The target is a phosphopantetheine-binding protein from Bacillales, or possibly one domain of it.

Target sequence: MNINVMDVLLEIIKKYYKQSSDIEINKNTKIKTLKFDSISFIRIIVEIEERLNIQFDDDFLLIEKYEILGDLEKYVLQKLNDSRT

The binder is an antibody Fv, starting from: VH: EVQLQQSGPELVKPGASVKISCKASGYFSKYLHLHWVKQSHGKSLEWVGYTLPVLGLIGYNQKFKSKATLTLDNSSRTAYMELRSLTSEDSAVYYCVRLNITPPGKSNDYWGQGTTLTVSS VL: DIKMTQSPSSMYASLGERVTITCKASQGINNYVSWFQQKPGKSPKTLIYRASYLVDGVPSRFSGSGSGQDYSLTISSLEYEDMGIYYCLQSGVLPLTFGAGTKLELK

Computed backbone of the complex, before any changes:
């Protein structure tokens, strides 16, 4: 599957980002500034899991595990690589 | 499948506190949110808040933040809602409920049987 | 808070009739709408989740539709057991909010 993971993440995240803002969302965006509640963040994770056929570890369902969106991308890439091996 | 068993009806005096329990069987998906809902006679339903048992997260409707305290005992698989400084406006049926608010295929809704709270002098 | 405006507040319908109940959200909620039925003295029973997905075991005469702000529940052919109060619930934006309910009575 030749998918750009960051593009998938951005597509999913933009569905749940509801604030009026001038902020461009990219890999350097601090996830805290997006102000997701835990329900929305779990929905984002579930969509990532289904779209990419991976499973997050329990501790990594917590938004506090990620400082920037690039941290989420790195974790997803790790899980994709683990599922292929 | 998840089943929810709530504690029995409560008759209490104004100013008291009450703690309502909700025992769950057969769940512990990391995606499960357990919600509390108030149904007042003659009024629509109101959401009190949720717990997310696996992650230990709790969220409140701001309207209920000064009234309700939500807790969870994972060892007994029991969620609790404590209501304090009771008035007649707190008289209602309270439900614990697993709502299917995630994408399709992750969970089904299950409503507890309800706990009737009557606040009477 | 998202206001869920549910219509009608009550209605009478005949057996076999097609019934439609609507909810309008005060803003977009990404199809995070559930519909549930409550019979007198009973706890609610969810019929539809995520706007259009039928809960397992719910009769196929129930269906949900809509997007954005406008959602509906349809009963294709009303049966005696469908009497009760129907509610919508949005979970797209916290706090979760409910419609005021639709009381459905048979003629």

The site is largely helical. It combines hydrophobic target residues (I39, I42, V46, L61, L62) with polar and charged ones, including Y16, K18, S38, R43, E49 and D58. Binder residues carry H: for the heavy chain or L: for the light chain, and target residues have no prefix. Numbering is sequential along each chain and follows no antibody scheme.

All structures and binding outcomes here are computed predictions, not measurements. Each design is made from, and compared with, the best one so far, called the template.

## Design 1

Does V to I at position H:54 leave predicted binding unchanged?

Yes, essentially unchanged. In CDR-H2, H:V54 only grazes target D58, and the slightly longer isoleucine does the same. Elsewhere, H:T102 gains contact with I42, while L:N30 loses its hydrogen bond to the K15 backbone. The starting design remains the template.

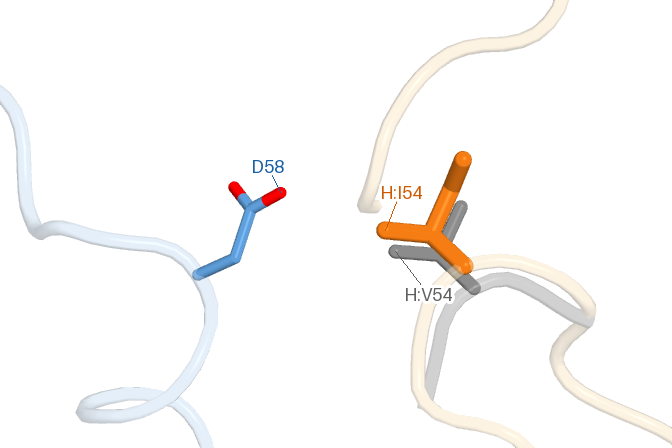
V to I at H:54 beside target D58, with the old side chain gray, the new one orange and target residues blue. Throughout, dashed lines are the polar contacts of just the one model drawn; the text counts only contacts that most of the models share.

## Design 2

Would a variant with Y to D at position H:31 and I to N at position H:101 bind better or worse than the template?

Worse, by prediction. In CDR-H1, H:Y31 lies against I42, V46 and E49 and hydrogen-bonds to E49, whereas aspartate scarcely reaches I42 and V46. In CDR-H3, asparagine still hydrogen-bonds to R43 but gives up isoleucine's contact with I39. Lost hydrophobic packing is a plausible cause, though the blame cannot be divided. Neither edit is kept.

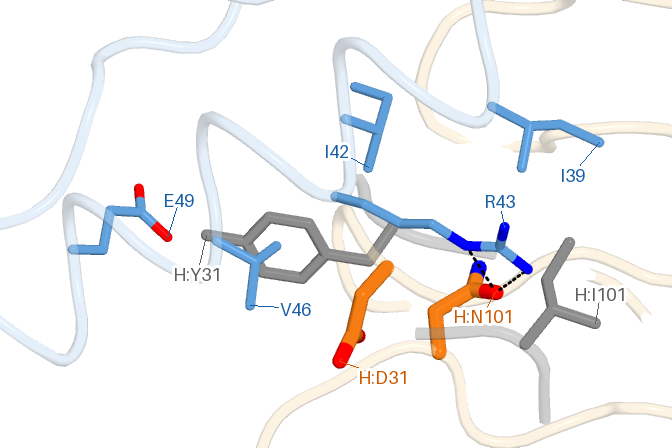
Y to D at H:31 and I to N at H:101, with target I39, I42, R43, V46 and E49.

## Design 3

True or false: relative to the template, Y to V at position H:31 would favor binding.

False; it is predicted to disfavor binding. The variant cannot be placed reliably on the target, so its contacts are unknown. Valine has neither tyrosine's reach nor its hydroxyl, which suggests that hydrophobicity alone is not enough here. Tyrosine stays.

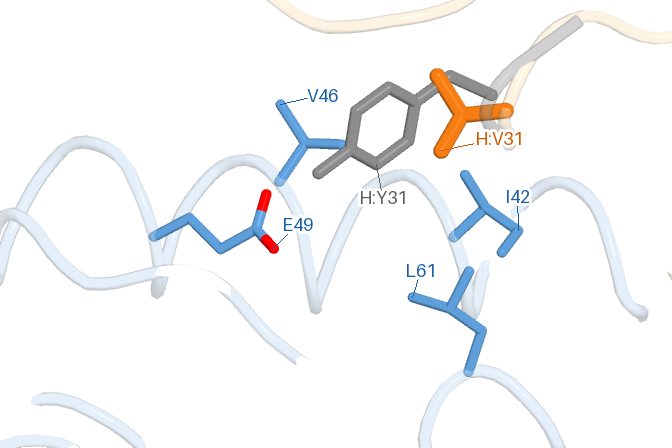
Y to V at H:31, with target I42, V46, E49 and L61.

## Design 4

Would L to Y at position H:32 and H to F at position H:33 make the binder better?

Probably, yes: predicted binding improves. Neither residue at H:32 makes lasting contact with the target. Next door in CDR-H1, phenylalanine rests on I39 and I42, as histidine does. A nonpolar ring may suit these isoleucines better, but H:Y32 could also help by shaping the loop. Both edits enter the template.

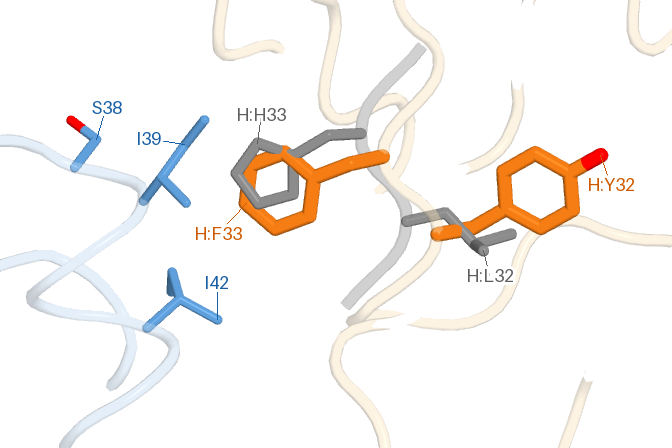
H to F at H:33 and L to Y at H:32, with target S38, I39 and I42.

## Design 5

Do L to H at position H:99 and G to D at position L:92 leave binding unchanged?

No, predicted binding goes up. In CDR-L3, glycine merely brushes K18, S40 and R43, while aspartate forms a salt bridge with K18 and a backbone hydrogen bond to R43. In CDR-H3, histidine lightly touches I39 and R43, where leucine has no stable contact. L:L94 also gains a backbone hydrogen bond to D37. The new charge pair is an appealing explanation, though neither edit is tested alone. Both are carried forward.

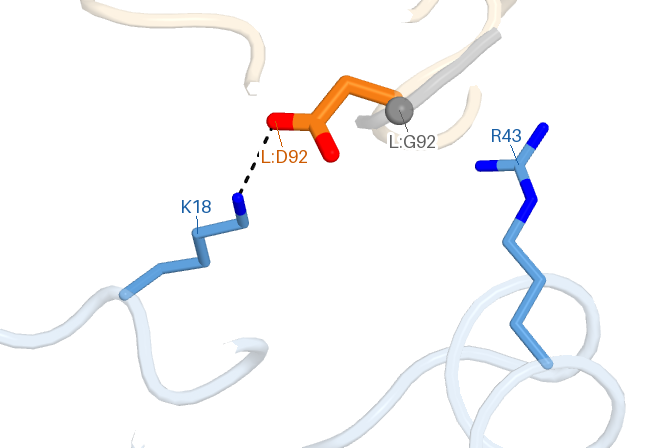
G to D at L:92, with target K18 and R43.

## Design 6

Would a variant with L to G at position H:52 and Y to M at position L:32 bind better or worse than the template?

Far worse, as modelled. Glycine removes the CDR-H2 side chain that sits against I42. In CDR-L1, methionine retains contact with R43 but loses tyrosine's packing and hydrogen bond with Y16. The hydrogen bond from H:Y50 to S38 also disappears. Losses on both chains may explain the size of the drop, and the edits are discarded.

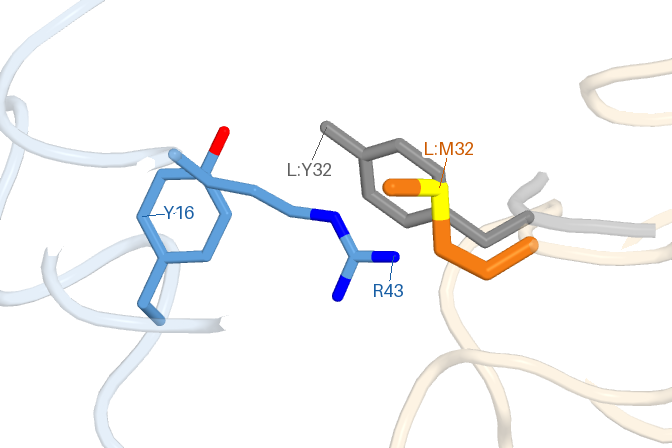
Y to M at L:32, with target Y16 and R43.

## Design 7

True or false: F to L at position H:33 with L to I at position H:55 would favor binding.

False; the pair is expected to disfavor it. H:F33 spans S38, I39 and I42, but leucine reaches only I39. In CDR-H2, isoleucine keeps the contacts with L61 and L62 and adds D58. Meanwhile, H:Y31 leaves I42, and L:D92 loses its backbone hydrogen bond to R43. Thinner coverage of this helix may be the cost. The template stands.

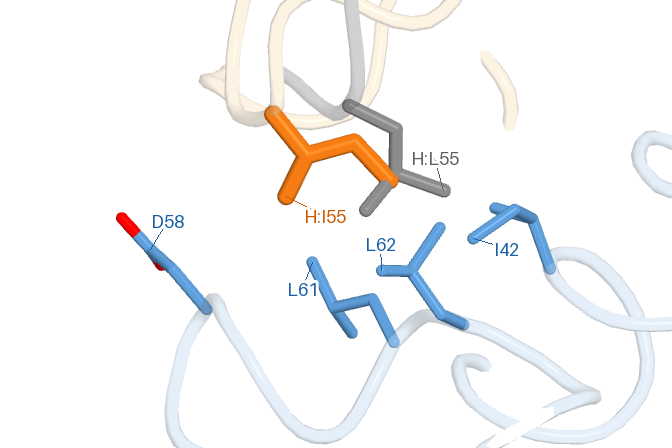
L to I at H:55, with target I42, D58, L61 and L62.

## Design 8

Would Y to W at position H:31 make the binder better?

Probably not; predicted binding looks far worse. Tryptophan keeps tyrosine's contacts with I42, V46 and L61 and adds I45, but it neither touches nor hydrogen-bonds to E49. H:V54 also comes away from L61. Taken with the aspartate and valine variants, this suggests that the position needs a ring of tyrosine's size with a hydroxyl placed for E49. The edit is dropped.

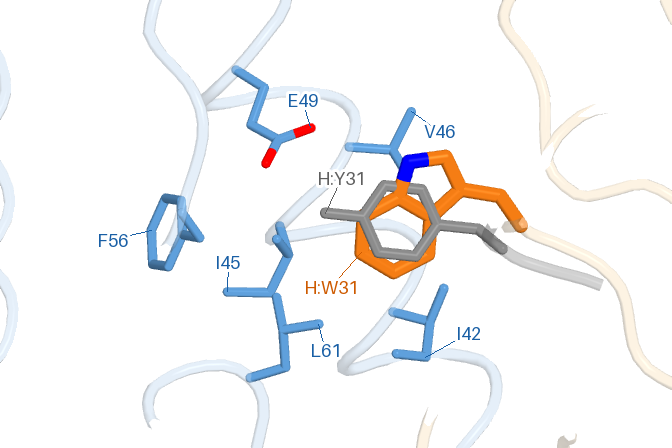
Y to W at H:31, with target I42, I45, V46, E49, F56 and L61.

## Design 9

Does F to L at position H:33, on its own, leave binding unchanged?

No, computed binding goes down. Leucine again holds I39 but lets go of S38 and I42. Nearby, H:Y50 loses its hydrogen bond to S38, and H:L52 its contact with I42. This edit is thus unfavorable even without the change at H:55. Since both side chains are hydrophobic, the breadth of the ring probably matters. Phenylalanine stays.

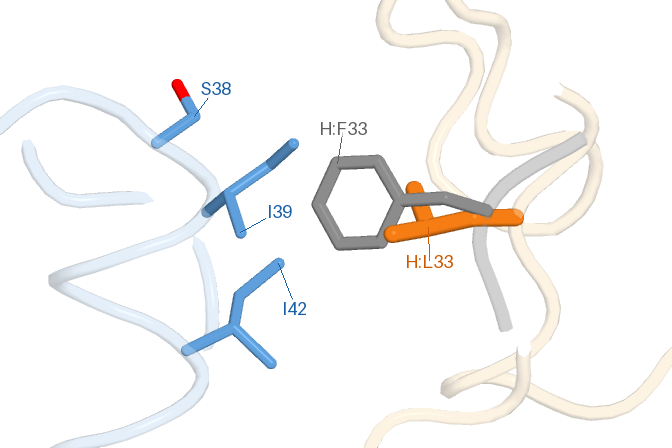
F to L at H:33, with target S38, I39 and I42.

## Design 10

Would a variant with L to F at position H:55 and Y to F at position L:32 bind better or worse than the template?

The prediction is worse. H:F55 keeps L61 and L62 and adds D58. L:F32 still lies against Y16 and R43 but has no hydroxyl to hydrogen-bond with Y16. H:Y31 also loses packing against I42 and E49. The missing hydroxyl, the added bulk at H:55, or both could be responsible. Neither edit is retained.

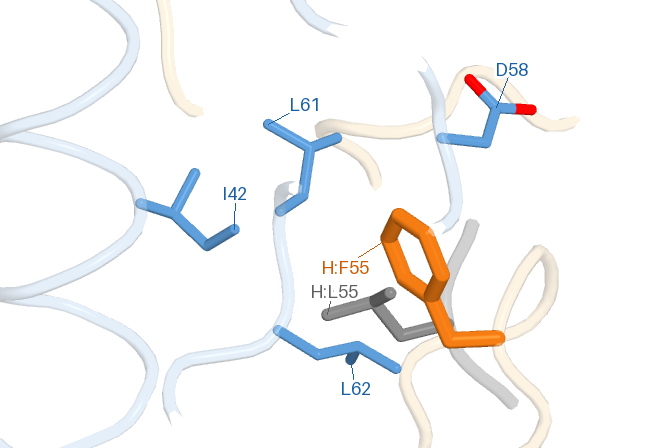
L to F at H:55, with target I42, D58, L61 and L62.

## Design 11

True or false: relative to the template, P to S at position H:104 would favor binding.

True, according to the prediction. Neither proline nor serine makes sustained contact with the target from this CDR-H3 position, so contacts do not explain the gain. Proline restricts the backbone, and replacing it might let the loop settle more comfortably, but that is conjecture. H:S104 joins the template.

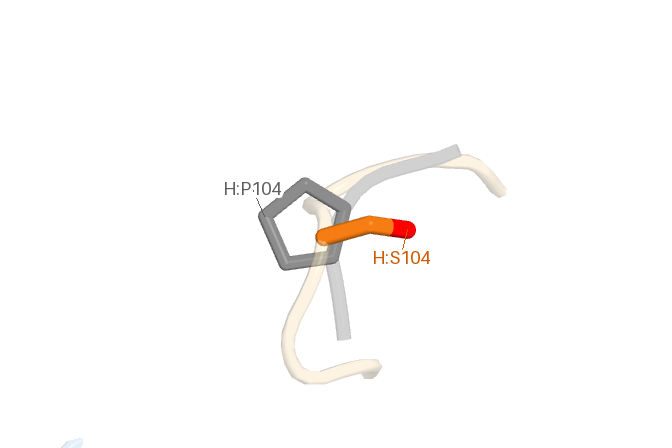
P to S at H:104, with no target residue close enough to be drawn.

## Design 12

Would V to I at position H:54 and N to S at position L:30 make the binder better?

Probably not; predicted binding looks unchanged. Isoleucine leans on L61, just as valine now does. In CDR-L1, asparagine only skims K15 and K18, while serine hydrogen-bonds to K18. A bond to a flexible lysine may be worth little when water can serve equally well. The template is unaltered.

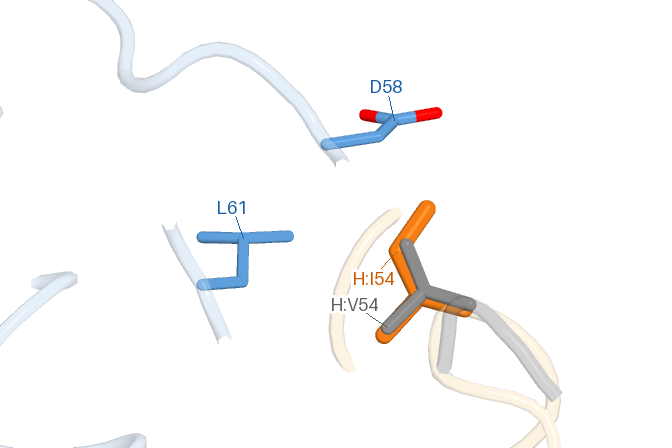
V to I at H:54, with target D58 and L61.

## Design 13

Do S to E at position H:107 and V to M at position L:55 leave binding unchanged?

Yes, modelled binding is about the same. In CDR-H3, serine has no regular target partner, whereas glutamate lies against R43 and forms a salt bridge with it. L:55, in CDR-L2, makes no consistent contact in either form. The cost of stripping water from the new charge may cancel the attraction. Neither edit is adopted.

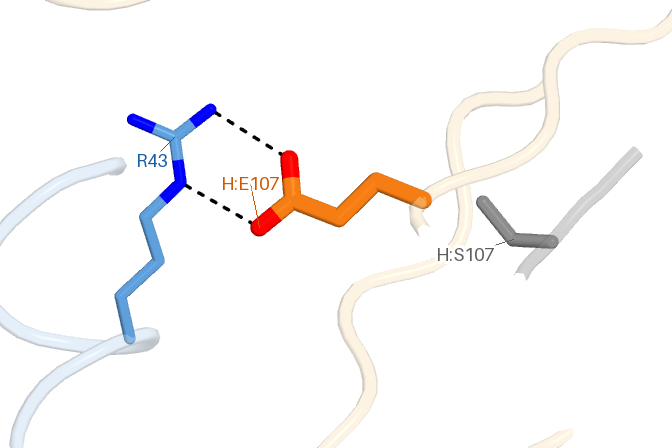
S to E at H:107, with target R43.

## Design 14

Would a variant with V to I at position H:54 and N to G at position L:31 bind better or worse than the template?

Neither; it is predicted to bind about equally. Isoleucine keeps L61 and also reaches D58, while L:31 lacks a stable target contact before and after. Every design carrying H:I54 comes out level, which suggests that the extra carbon is tolerated but adds little. The template stays.

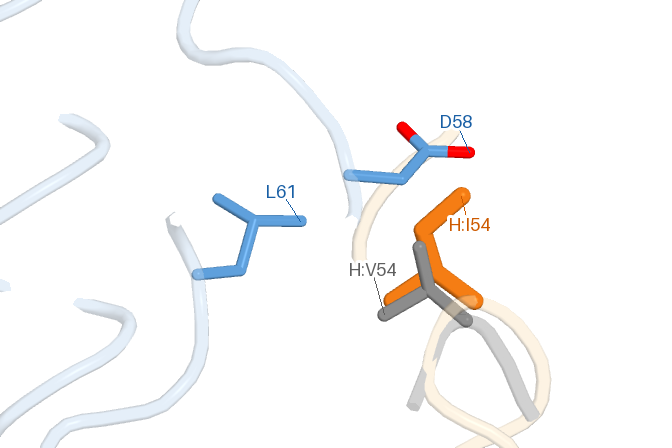
V to I at H:54, shown beside target D58 and L61.

## Design 15

True or false: I to T at position H:58 with S to E at position H:107 would favor binding.

False; predicted binding is essentially unaffected. Neither residue at H:58, in CDR-H2, engages the target steadily. H:E107 again adds packing and a salt bridge with R43, and again the design gains nothing. R43 already has hydrogen bonds from L:S91 and L:D92, so it may have little use for another partner. Both edits are left behind.

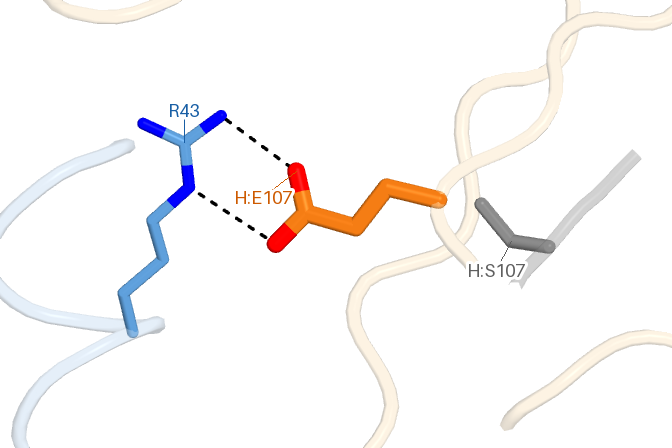
S to E at H:107, shown beside target R43.

## Design 16

Would Y to K at position H:50 make the binder better?

Probably not; computed binding looks far worse. In CDR-H2, H:Y50 hydrogen-bonds to S38. The lysine variant has no dependable modelled placement, so its contacts cannot be read. Exchanging a rigid ring for a flexible, charged chain may sacrifice that bond and put a charge near hydrophobic I39. Tyrosine is kept.

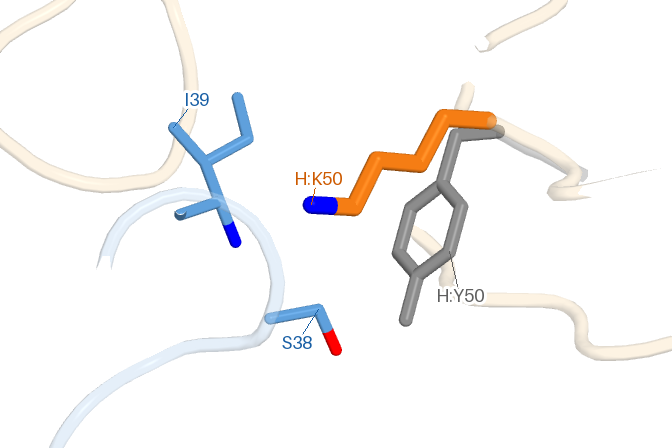
Y to K at H:50, laid onto the template's pose, with target S38 and I39.

## Design 17

Do F to S at position H:33 and Y to Q at position L:32 leave binding unchanged?

No, predicted binding falls sharply. Serine hardly reaches I39, where phenylalanine covers S38, I39 and I42. Glutamine loses tyrosine's hold on Y16 and R43. The hydrogen bond from H:Y50 to S38 goes too, and new contacts elsewhere apparently do not compensate. The result fits a role for both rings without separating their shares. The edits are rejected.

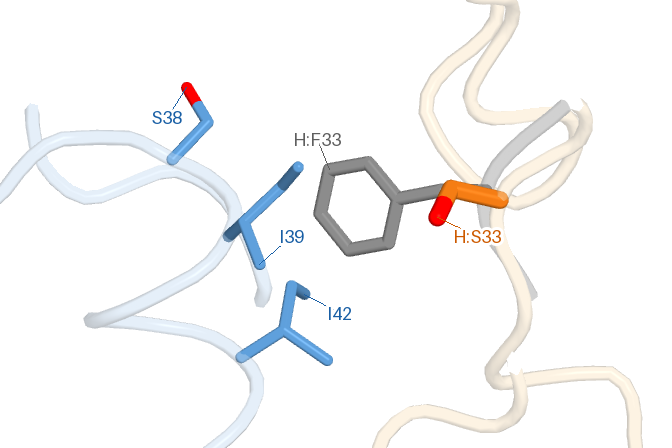
F to S at H:33, with target S38, I39 and I42.

## The resulting binder

The overall best is design 11: VH: EVQLQQSGPELVKPGASVKISCKASGYFSKYYFLHWVKQSHGKSLEWVGYTLPVLGLIGYNQKFKSKATLTLDNSSRTAYMELRSLTSEDSAVYYCVRHNITPSGKSNDYWGQGTTLTVSS VL: DIKMTQSPSSMYASLGERVTITCKASQGINNYVSWFQQKPGKSPKTLIYRASYLVDGVPSRFSGSGSGQDYSLTISSLEYEDMGIYYCLQSDVLPLTFGAGTKLELK

It carries H:Y32, H:F33, H:H99, H:S104 and L:D92. It is predicted to bind far better than the starting design, and its interface is modelled with confidence.

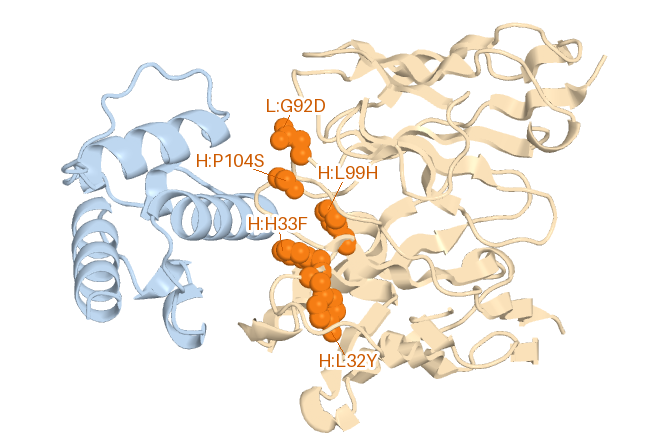
The whole final complex, with the target pale blue, the binder pale orange and side chains that differ from the start as orange spheres.

## What this target wants

The predictions favor aromatic side chains of specific shape at the heart of the interface. Tyrosine suits H:31, covering I42, V46 and L61 while hydrogen-bonding to E49, and phenylalanine suits H:33, across S38, I39 and I42. Tyrosine is also favored at H:50, for S38, and at L:32, for Y16 and R43, although the evidence for L:32 comes only from paired edits.

Around these rings, the favored design sets nonpolar H:L52, H:V54, H:L55, H:L57, H:I101 and H:P103 against the surface formed by I42, V46, L61 and L62. Charges pair H:K30 with D58 and L:D92 with K18, while the CDR-L3 backbone hydrogen-bonds to D37 and R43. Outside the contacts, serine is preferred to proline at H:104.

The predictions argue against shrinking the central rings, enlarging H:31 to tryptophan or putting lysine at H:50. Designs that add a carbon at H:54 or a salt bridge from H:107 show no predicted gain, so preserving the fit of the rings appears to matter more than simply adding contacts.